# Reading a minibinder's interface with a cyclophilin-like protein

A tryptophan set in a strand, with aromatic and charged loop residues nearby, marks this site on a cyclophilin-like protein from Cohaesibacter. The binder is an 82-residue helical minibinder.

Target sequence, possibly one domain of the protein: MLVIASVGTSGAKAEEGKTKAMATETRITLTIKGTVINAVLNDSKTAKDLLDRLPLTLQLQGYEFDFCGVMPEGLAYKESDATTGWKNGDIAFGPGANWFTILYGGEEQSGDSGPLVKFGRISDPLSRLDALPRSISVTLAKAD

Starting binder: LKPLSEDQKERIKESYRKYKSGEIKRMEVLFKVRDVFGEELLDNNPVNFDYEEAVKEVRDFMLDDLGEENGEELFQIVLGSQ

Folding the sequences together gives this model.
């Protein structure tokens, strides 16, 4: 008879699977005129697509809640990954006009906004973004 | 940035009307207006995109079409990047 307490094993598999997903997170850097900001990408289809394109330079404009810019070629994504709302620090793709965005603010008002595909996060303190000009050229690269 | 098309202007006005009626929130208006700008960037790939000039064009059209009070309100929503 199979041990029914293996349900806890199923929970352990879920915990192990979550741990493996976190262990597959990929470190990247965002470089703006010598300022290097650390970030991580998750294991999503969108994150994997971006990684295949690095190094990549994007032109971003600063807004009240984010720095965002249009990608000439959009990122691949699963429709189910496009959700409303965000947390400050999220790096996301907006399917509307191929938006690449670094969301540094507005999480309390974000609930119905989007949808956006959240595929990464800034891992440095967000205050490091405060000194940037409103128009920036950001080079994204794998962190080795 | 080229002048907004009549379709683009109507999309912005419709978004603002929905905001005033309570159907959508301030941030949703911002996102809808940004999508219009994003479409212009994709279509034109502008080398000399000037954010402040683009925002002024939206303000000018909104003042003309919605009047000073409503146009200025939308301008502050769009200016939201400080």
């Amino acid at each position: 008879m199979l041990v029914i307490a293996s349900v806890g094993t199923s929970g352990a598999k879920a915990e192990e699977g979550k741990t493996k997903a976190m262990a597959t997170e990929t470190r990247i850097t965002l470089t703006i005129k010598g300022t290097v900001i650390n970030a991580v990408l998750n294991d999503s289809k969108t994150a994997k697509d971006l990684l295949d394109r690095l190094p990549l330079t994007l032109q971003l404009q600063g807004y009240e809640f984010d720095f965002c810019g249009v990608m000439p070629e959009g990122l691949a994504y699963k429709e189910s990954d496009a959700t409303t709302g965000w947390k400050n620090g999220d790096i996301a793709f907006g399917p509307g006009a191929n938006w690449f965005t670094i969301l540094y603010g507005g999480e309390e008002q974000s609930g119905d906004s989007g949808p956006l595909v959240k595929f990464g996060r800034i891992s440095d303190p967000l205050s490091r973004l405060d000194a940037l000009p409103r128009s920036i050229s950001v080079t994204l690269a794998k962190a080795d | 940035l080229k002048p907004l098309s009549e379709d683009q202007k109507e999309r912005i006005k419709e978004s603002y009307r929905k905001y005033k009626s309570g159907e959508i929130k301030r941030m949703e208006v911002l996102f809808k207006v940004r999508d219009v700008f994003g479409e212009e960037l994709l279509d034109n790939n502008p080398v000399n995109f000037d954010y402040e000039e683009a925002v002024k064009e939206v303000r000018d059209f909104m003042l003309d079409d919605l009047g000073e009070e409503n146009g200025e309100e939308l301008f502050q929503i769009v200016l939201g990047s400080q």

All structures and outcomes here are computed, with no assay behind them. Each mutant is built from and compared with the parent, the best design so far. Residues belong to the binder unless marked as the target's.

## Helix 2

Problem: Is binding better after Glu28Ser and Glu39Asp, or not?

Solution: Not better; it is predicted to be worse. In the parent, Glu28 grazes target Asp112 and Ser113, and Glu39 grazes target Ala97. The mutant cannot be placed reliably, and such light contacts do not explain why.

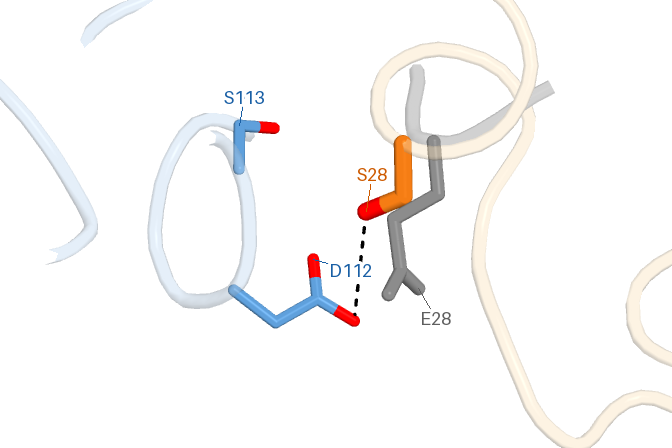
Glu28Ser beside target Asp112 and Ser113, with the old side chain gray, the new one orange and target residues blue. Dashes in these pictures mark polar contacts in a single prediction; the text goes by what most predictions agree on, which may be fewer bonds.

Problem: Does the mutant with Met27Asn and Asp35Phe gain or lose affinity?

Solution: It loses predicted affinity, so the parent stays. Met27 rests against target Phe65, Trp86 and Gln109, while Asp35 hydrogen-bonds to target Trp99. The mutant's position is uncertain, but polar asparagine may suit the aromatic patch poorly, and phenylalanine's side chain cannot make that hydrogen bond.

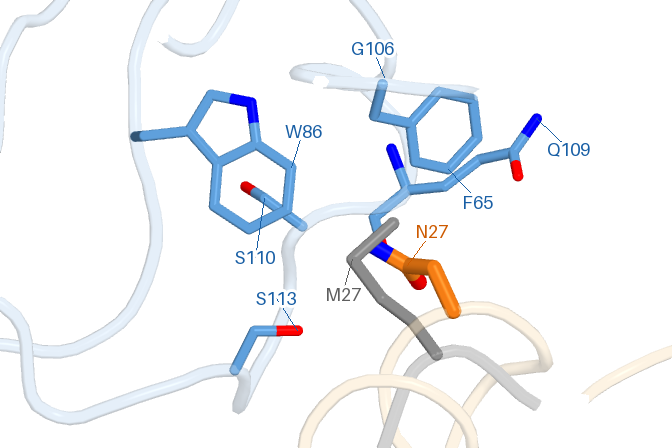
Met27Asn with target Phe65, Trp86 and Gln109.

## The tail and the interface's margins

Problem: Would Asp65Glu and Ser81Glu help or hurt the interaction?

Solution: Help, greatly, in the prediction, and this mutant becomes the parent. In the tail, Ser81 touches target Tyr63 and hydrogen-bonds to target Arg134; Glu81 lies against that arginine, where its negative charge plausibly helps. Position 65, in helix 3, has no lasting contact either way, though neither change is tested alone. Elsewhere, Leu30 meets target Phe65, Glu28 settles against the like-charged target Asp112, and Tyr51 stops packing against target Tyr63.

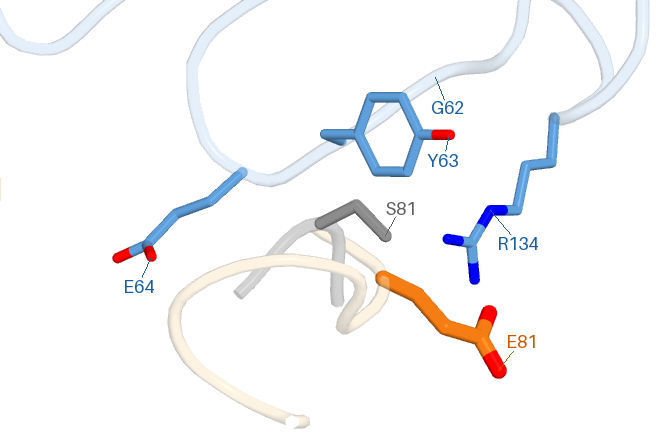
Ser81Glu with target Tyr63, Glu64 and Arg134.

Problem: Would the binder bind better or worse after Arg17Glu, Glu40Tyr, Asn48Thr and Phe49Leu?

Solution: Better, as modelled, and all four changes pass into the new parent. These positions, in helix 1, helix 2 and the following loop, make no stable target contact before or after. The benefit may be indirect: Arg34 now packs against target Tyr63, Pro46 against target Val70, and Val47 against target Pro72.

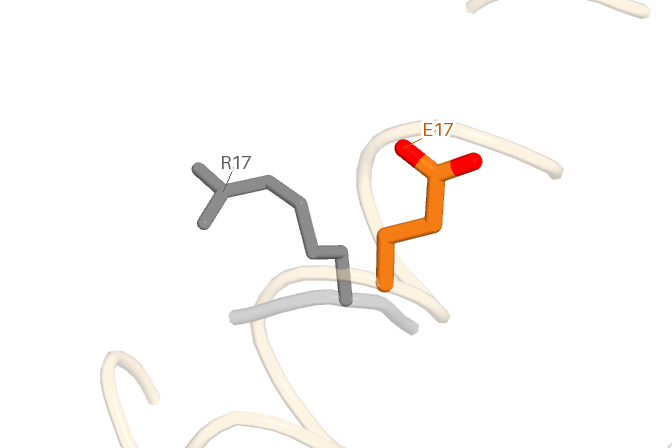
Arg17Glu, with no target residue near enough to draw.

Problem: Up, down or flat: where does binding go with Lys25Pro, Arg26Val, Leu42Phe and Gln82His?

Solution: Sharply down, in the prediction. At the start of helix 2, Val26 loses arginine's salt bridge to target Glu64, a likely cost, and Pro25 loses a faint touch on target Asp112. Phe42 trades target Val70 and Ala97 for Pro72. In the tail, His82 gains a backbone hydrogen bond to target Gly62 and contact with Phe67, but leaves target Tyr63 and touches target Tyr104 without glutamine's hydrogen bond.

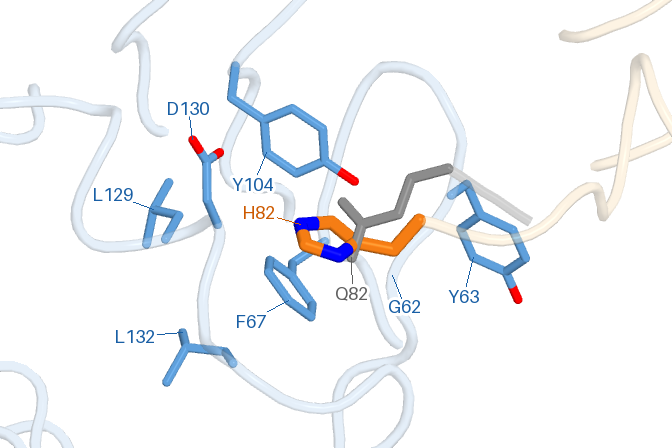
Gln82His with target Gly62, Tyr63, Phe67 and Tyr104.

Problem: How do Phe37Leu and Gly80Ala change binding?

Solution: They erode predicted binding. Position 37 in helix 2 loses a light touch on target Tyr63, as does tail position 80 on target Arg134. The loss of Asp35's hydrogen bond to target Trp99 may matter more, although Arg34 gains a backbone hydrogen bond there.

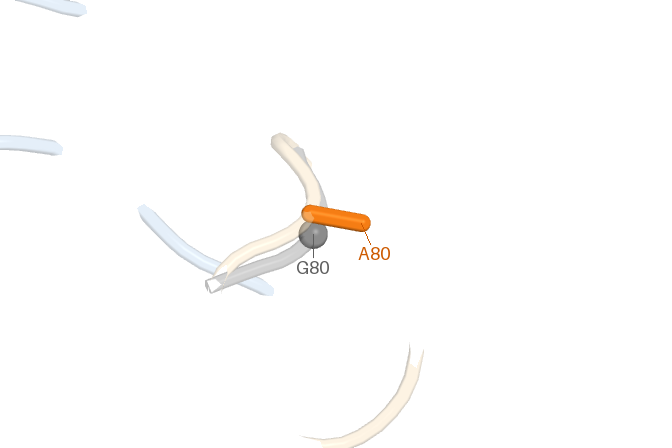
Gly80Ala, with no target residue within drawing range.

## Around target Val70, Tyr63 and Arg134

Problem: Is binding better after Leu42Arg, Pro46Ala, Tyr51Asp and Leu79Ile, or not?

Solution: No, it is predicted to be far worse. Arg42 keeps target Val70 but loses Ala97, and the loop's Ala46 leaves target Val70 and Pro72. In helix 3, Asp51 loses tyrosine's packing against target Gln61 and hydrogen bond to target Tyr63. Ile79, in helix 4, also leaves that tyrosine. New contacts from Thr48 and Leu49 apparently cannot offset so much lost packing.

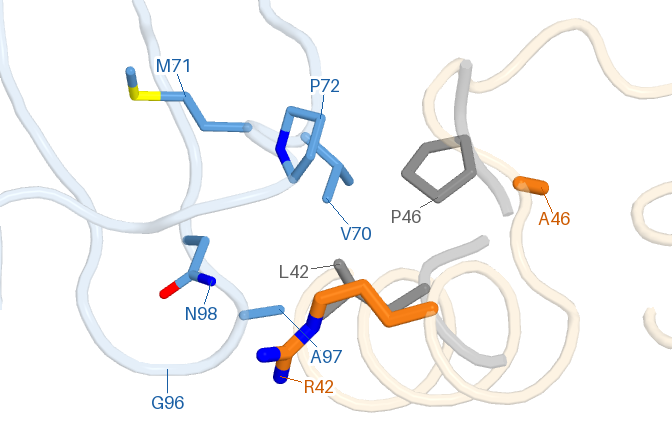
Leu42Arg and Pro46Ala with target Val70, Pro72 and Ala97.

Problem: Does the mutant with Asn45Lys, Tyr51Asn, Glu65Asp and Glu81Ser gain or lose affinity?

Solution: It loses computed affinity. In this parent, Glu81 forms a salt bridge with target Arg134, which serine replaces with a hydrogen bond. Asn51 hardly reaches target Gln61 and loses the bond to target Tyr63. Either loss could contribute, as could Pro46 leaving target Val70 and Pro72. Positions 45 and 65 stay off the interface.

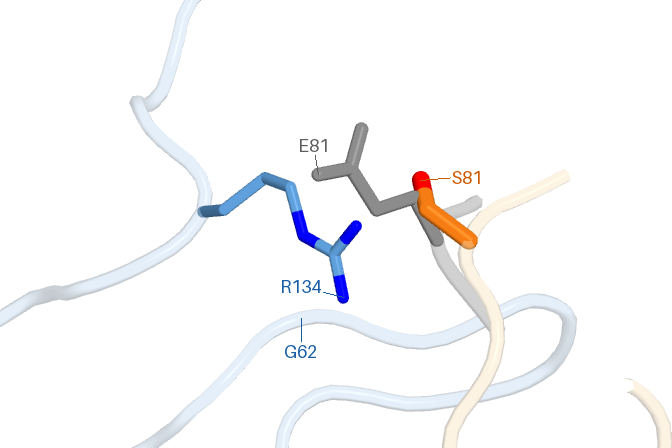
Glu81Ser with target Gly62 and Arg134.

Problem: Would Arg26Leu, Asp35Ile, Leu79Phe and Glu81Met help or hurt?

Solution: Hurt, severely, as modelled. Positions 26 and 81 lose their salt bridges to target Glu64 and Arg134. Ile35 keeps target Gly96 but loses the bond to target Trp99, while Phe79 keeps target Tyr63 but loses a backbone hydrogen bond to target Arg134. Hydrophobic side chains seem poor substitutes for these polar links.

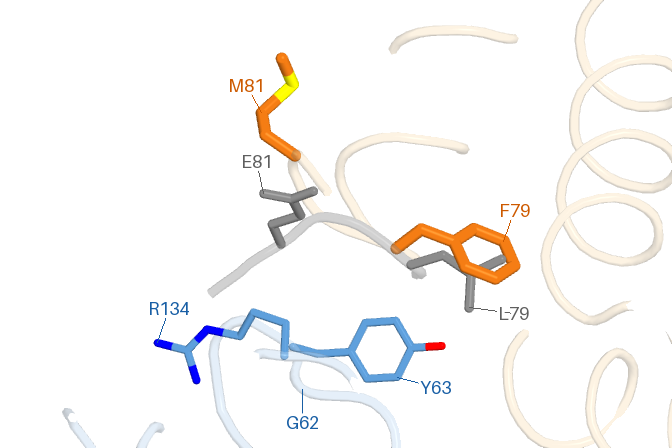
Glu81Met and Leu79Phe with target Gly62, Tyr63 and Arg134.

## Helix 2 and the aromatic patch

Problem: Would the binder bind better or worse after Ser21Lys and Leu30Arg?

Solution: Neither; predicted binding is similar, and the parent stays. Position 21, in helix 1, remains out of steady contact. Arg30 preserves leucine's packing against target Phe65 and adds salt bridges to target Glu64 and Asp66. The cost of stripping water from these charges may cancel their attraction.

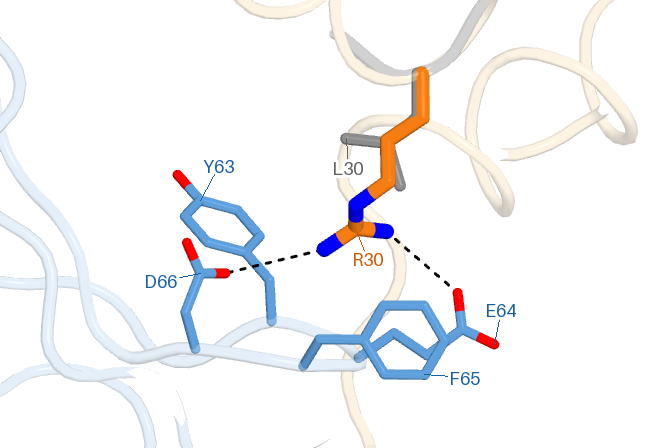
Leu30Arg with target Glu64, Phe65 and Asp66.

Problem: Up, down or flat: what do Leu30Pro, Leu41Gln, Tyr51Leu and Glu81Asp do to binding?

Solution: Far down, by prediction. Pro30 loses target Phe65 and may distort helix 2, although Gln41 still touches target Val70. Leu51 packs against target Gln59 and Gln61 but has no hydroxyl for target Tyr63. Asp81 keeps the charge yet loses target Arg134, suggesting that reach matters too.

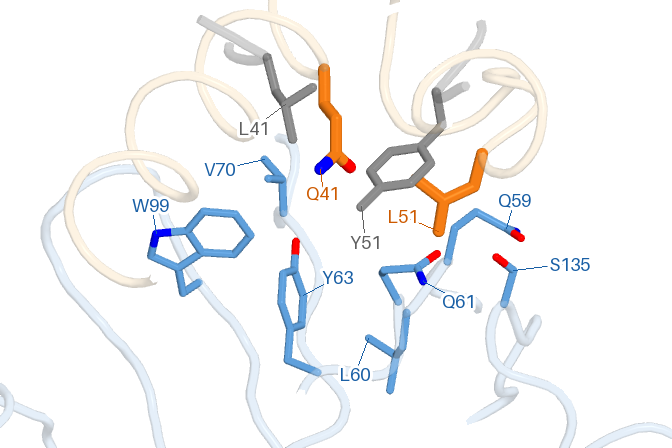
Tyr51Leu and Leu41Gln with target Gln59, Gln61, Tyr63 and Val70.

Problem: Briefly, how do Met27Trp and Arg34Phe change binding?

Solution: They greatly erode modelled binding. Trp27 lies against target Asp112 and Ser113, away from Phe65, Trp86 and Gln109, perhaps too bulky for methionine's place. Phe34 retains arginine's packing against target Tyr63, Cys68 and Trp99, but not its salt bridge to target Asp66. Arg26's bridge also disappears.

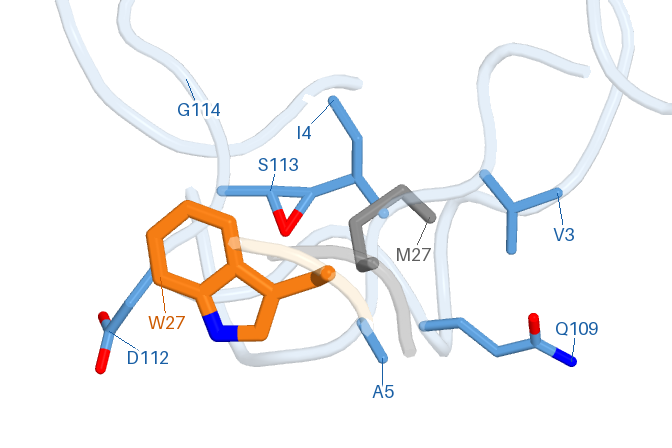
Met27Trp with target Gln109, Asp112 and Ser113.

Problem: Is binding better after Glu28Asp and Gly38Arg, or not?

Solution: No, the prediction is much worse. Asp28 only skims target Asp112, which glutamate packs against. Arg38 presses on target Val70 and Trp99 where glycine scarcely touches, and Asp35 loses its hold on target Gly96 and Trp99. The long side chain probably crowds a close approach.

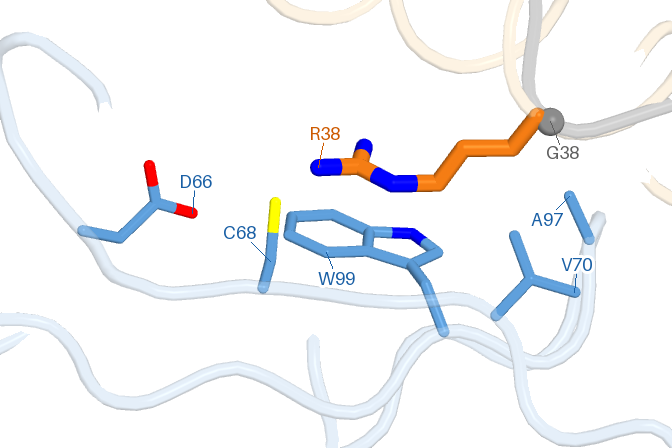
Gly38Arg with target Val70, Ala97 and Trp99.

Problem: Does the mutant with Met27Leu, Glu28Ile, Arg34Ala and Tyr51Trp gain or lose affinity?

Solution: It is expected to lose affinity. Leu27 misses target Phe65 and Trp86, and Ala34 gives up the bridge to target Asp66 and nearly all of arginine's packing. Ile28 removes a like charge beside target Asp112, while Trp51 keeps the bond to target Tyr63 and reaches target Trp99. These may soften the loss, but their effects cannot be separated.

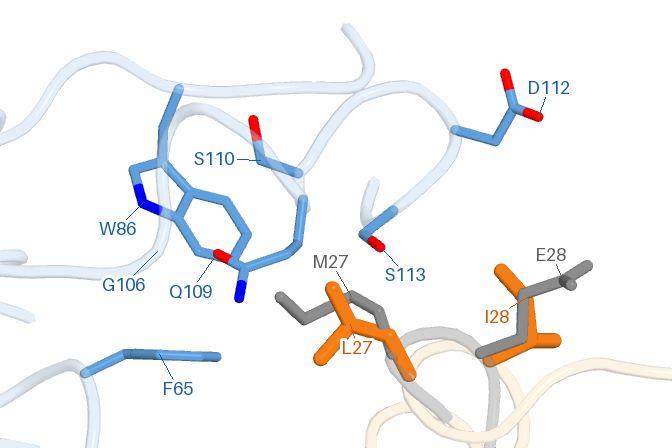
Met27Leu and Glu28Ile with target Phe65, Trp86, Gln109 and Asp112.

Problem: Would Arg26Glu and Glu39Asp help or hurt?

Solution: Hurt, and the predicted loss is large. Glu26 loses the salt bridge to target Glu64 and may be repelled by it. Asp39 brushes target Gly96 and Ala97 just as glutamate does. Charge reversal is the likelier cause, though Glu39Asp also appears in an earlier weakened mutant.

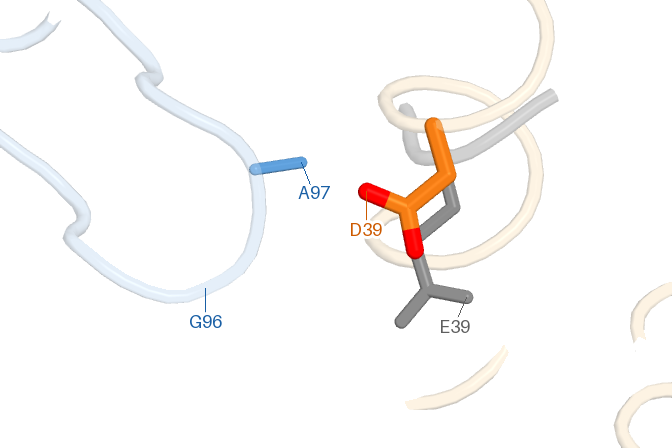
Glu39Asp with target Gly96 and Ala97.

Problem: Would the binder bind better or worse after Glu28Leu, Leu30His, Pro46Ser and Tyr51Lys?

Solution: Far worse, as computed. Leu28 only grazes target Asp112, and His30 keeps target Phe65 while adding Tyr63. The likelier costs lie elsewhere: Ser46 loses most of proline's contact with target Val70 and Pro72, and flexible Lys51 holds neither target Gln61 nor Tyr63.

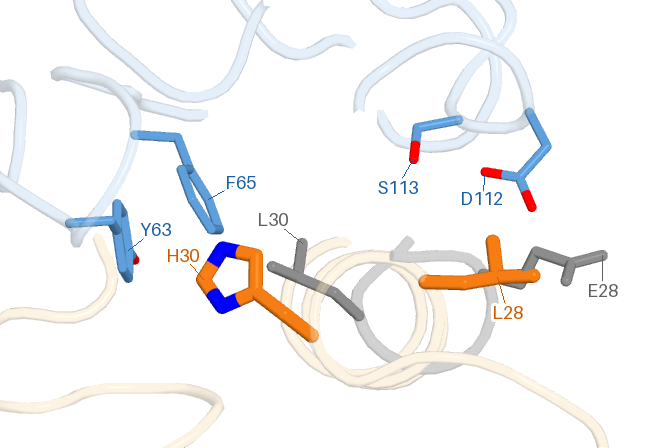
Glu28Leu and Leu30His with target Tyr63, Phe65, Asp112 and Ser113.

Problem: Up, down or flat: how does binding respond to Arg34Ile and Tyr51Asp?

Solution: Steeply down, in the prediction. Ile34 keeps only target Trp99, losing Tyr63, Cys68 and the Asp66 salt bridge, and short Asp51 again falls out of contact. Both original side chains engage target Tyr63, so replacing them together probably loosens the grip around it.

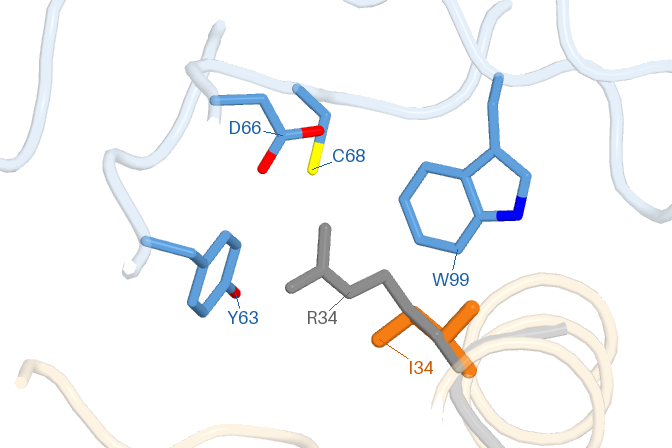
Arg34Ile with target Tyr63, Asp66, Cys68 and Trp99.

## The whole interface

The best design carries Arg17Glu, Glu40Tyr, Asn48Thr, Phe49Leu, Asp65Glu and Ser81Glu. It is predicted to bind far better than the start, with a confidently modelled interface.

Final binder: LKPLSEDQKERIKESYEKYKSGEIKRMEVLFKVRDVFGEYLLDNNPVTLDYEEAVKEVRDFMLDELGEENGEELFQIVLGEQ

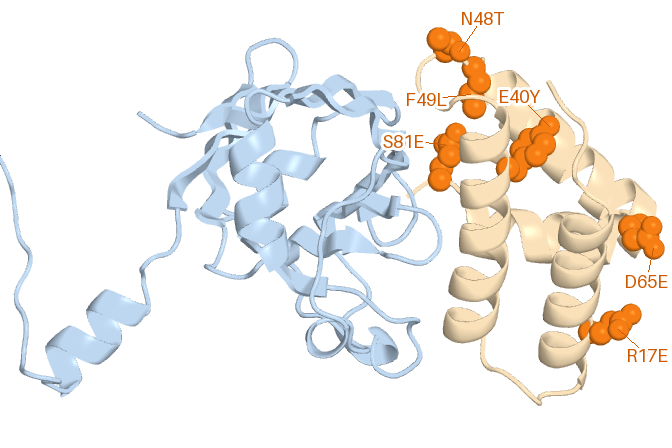
The final complex, with the target pale blue, the binder pale orange and side chains that differ from the start as orange spheres.

The predictions favor a helix 2 that combines charge pairing with packing: Arg26 and Arg34 for target Glu64 and Asp66, Asp35 for target Trp99, and flexible Met27 and aromatic Phe31 against target Trp86. Position 30 appears to accept leucine or arginine against target Phe65. Nonpolar Leu41, Leu42, Pro46 and Val47 cover target Val70 and Pro72. Around target Tyr63, the predictions favor a hydrogen-bonding aromatic at 51, along with Leu79 and Gln82, and a glutamate at 81 long enough to reach target Arg134.

Because the changes come in groups, each preference is an inference. The predictions argue against removing the salt bridges at 26, 34 and 81, shrinking position 51, putting proline at 30 or adding bulk at Gly38.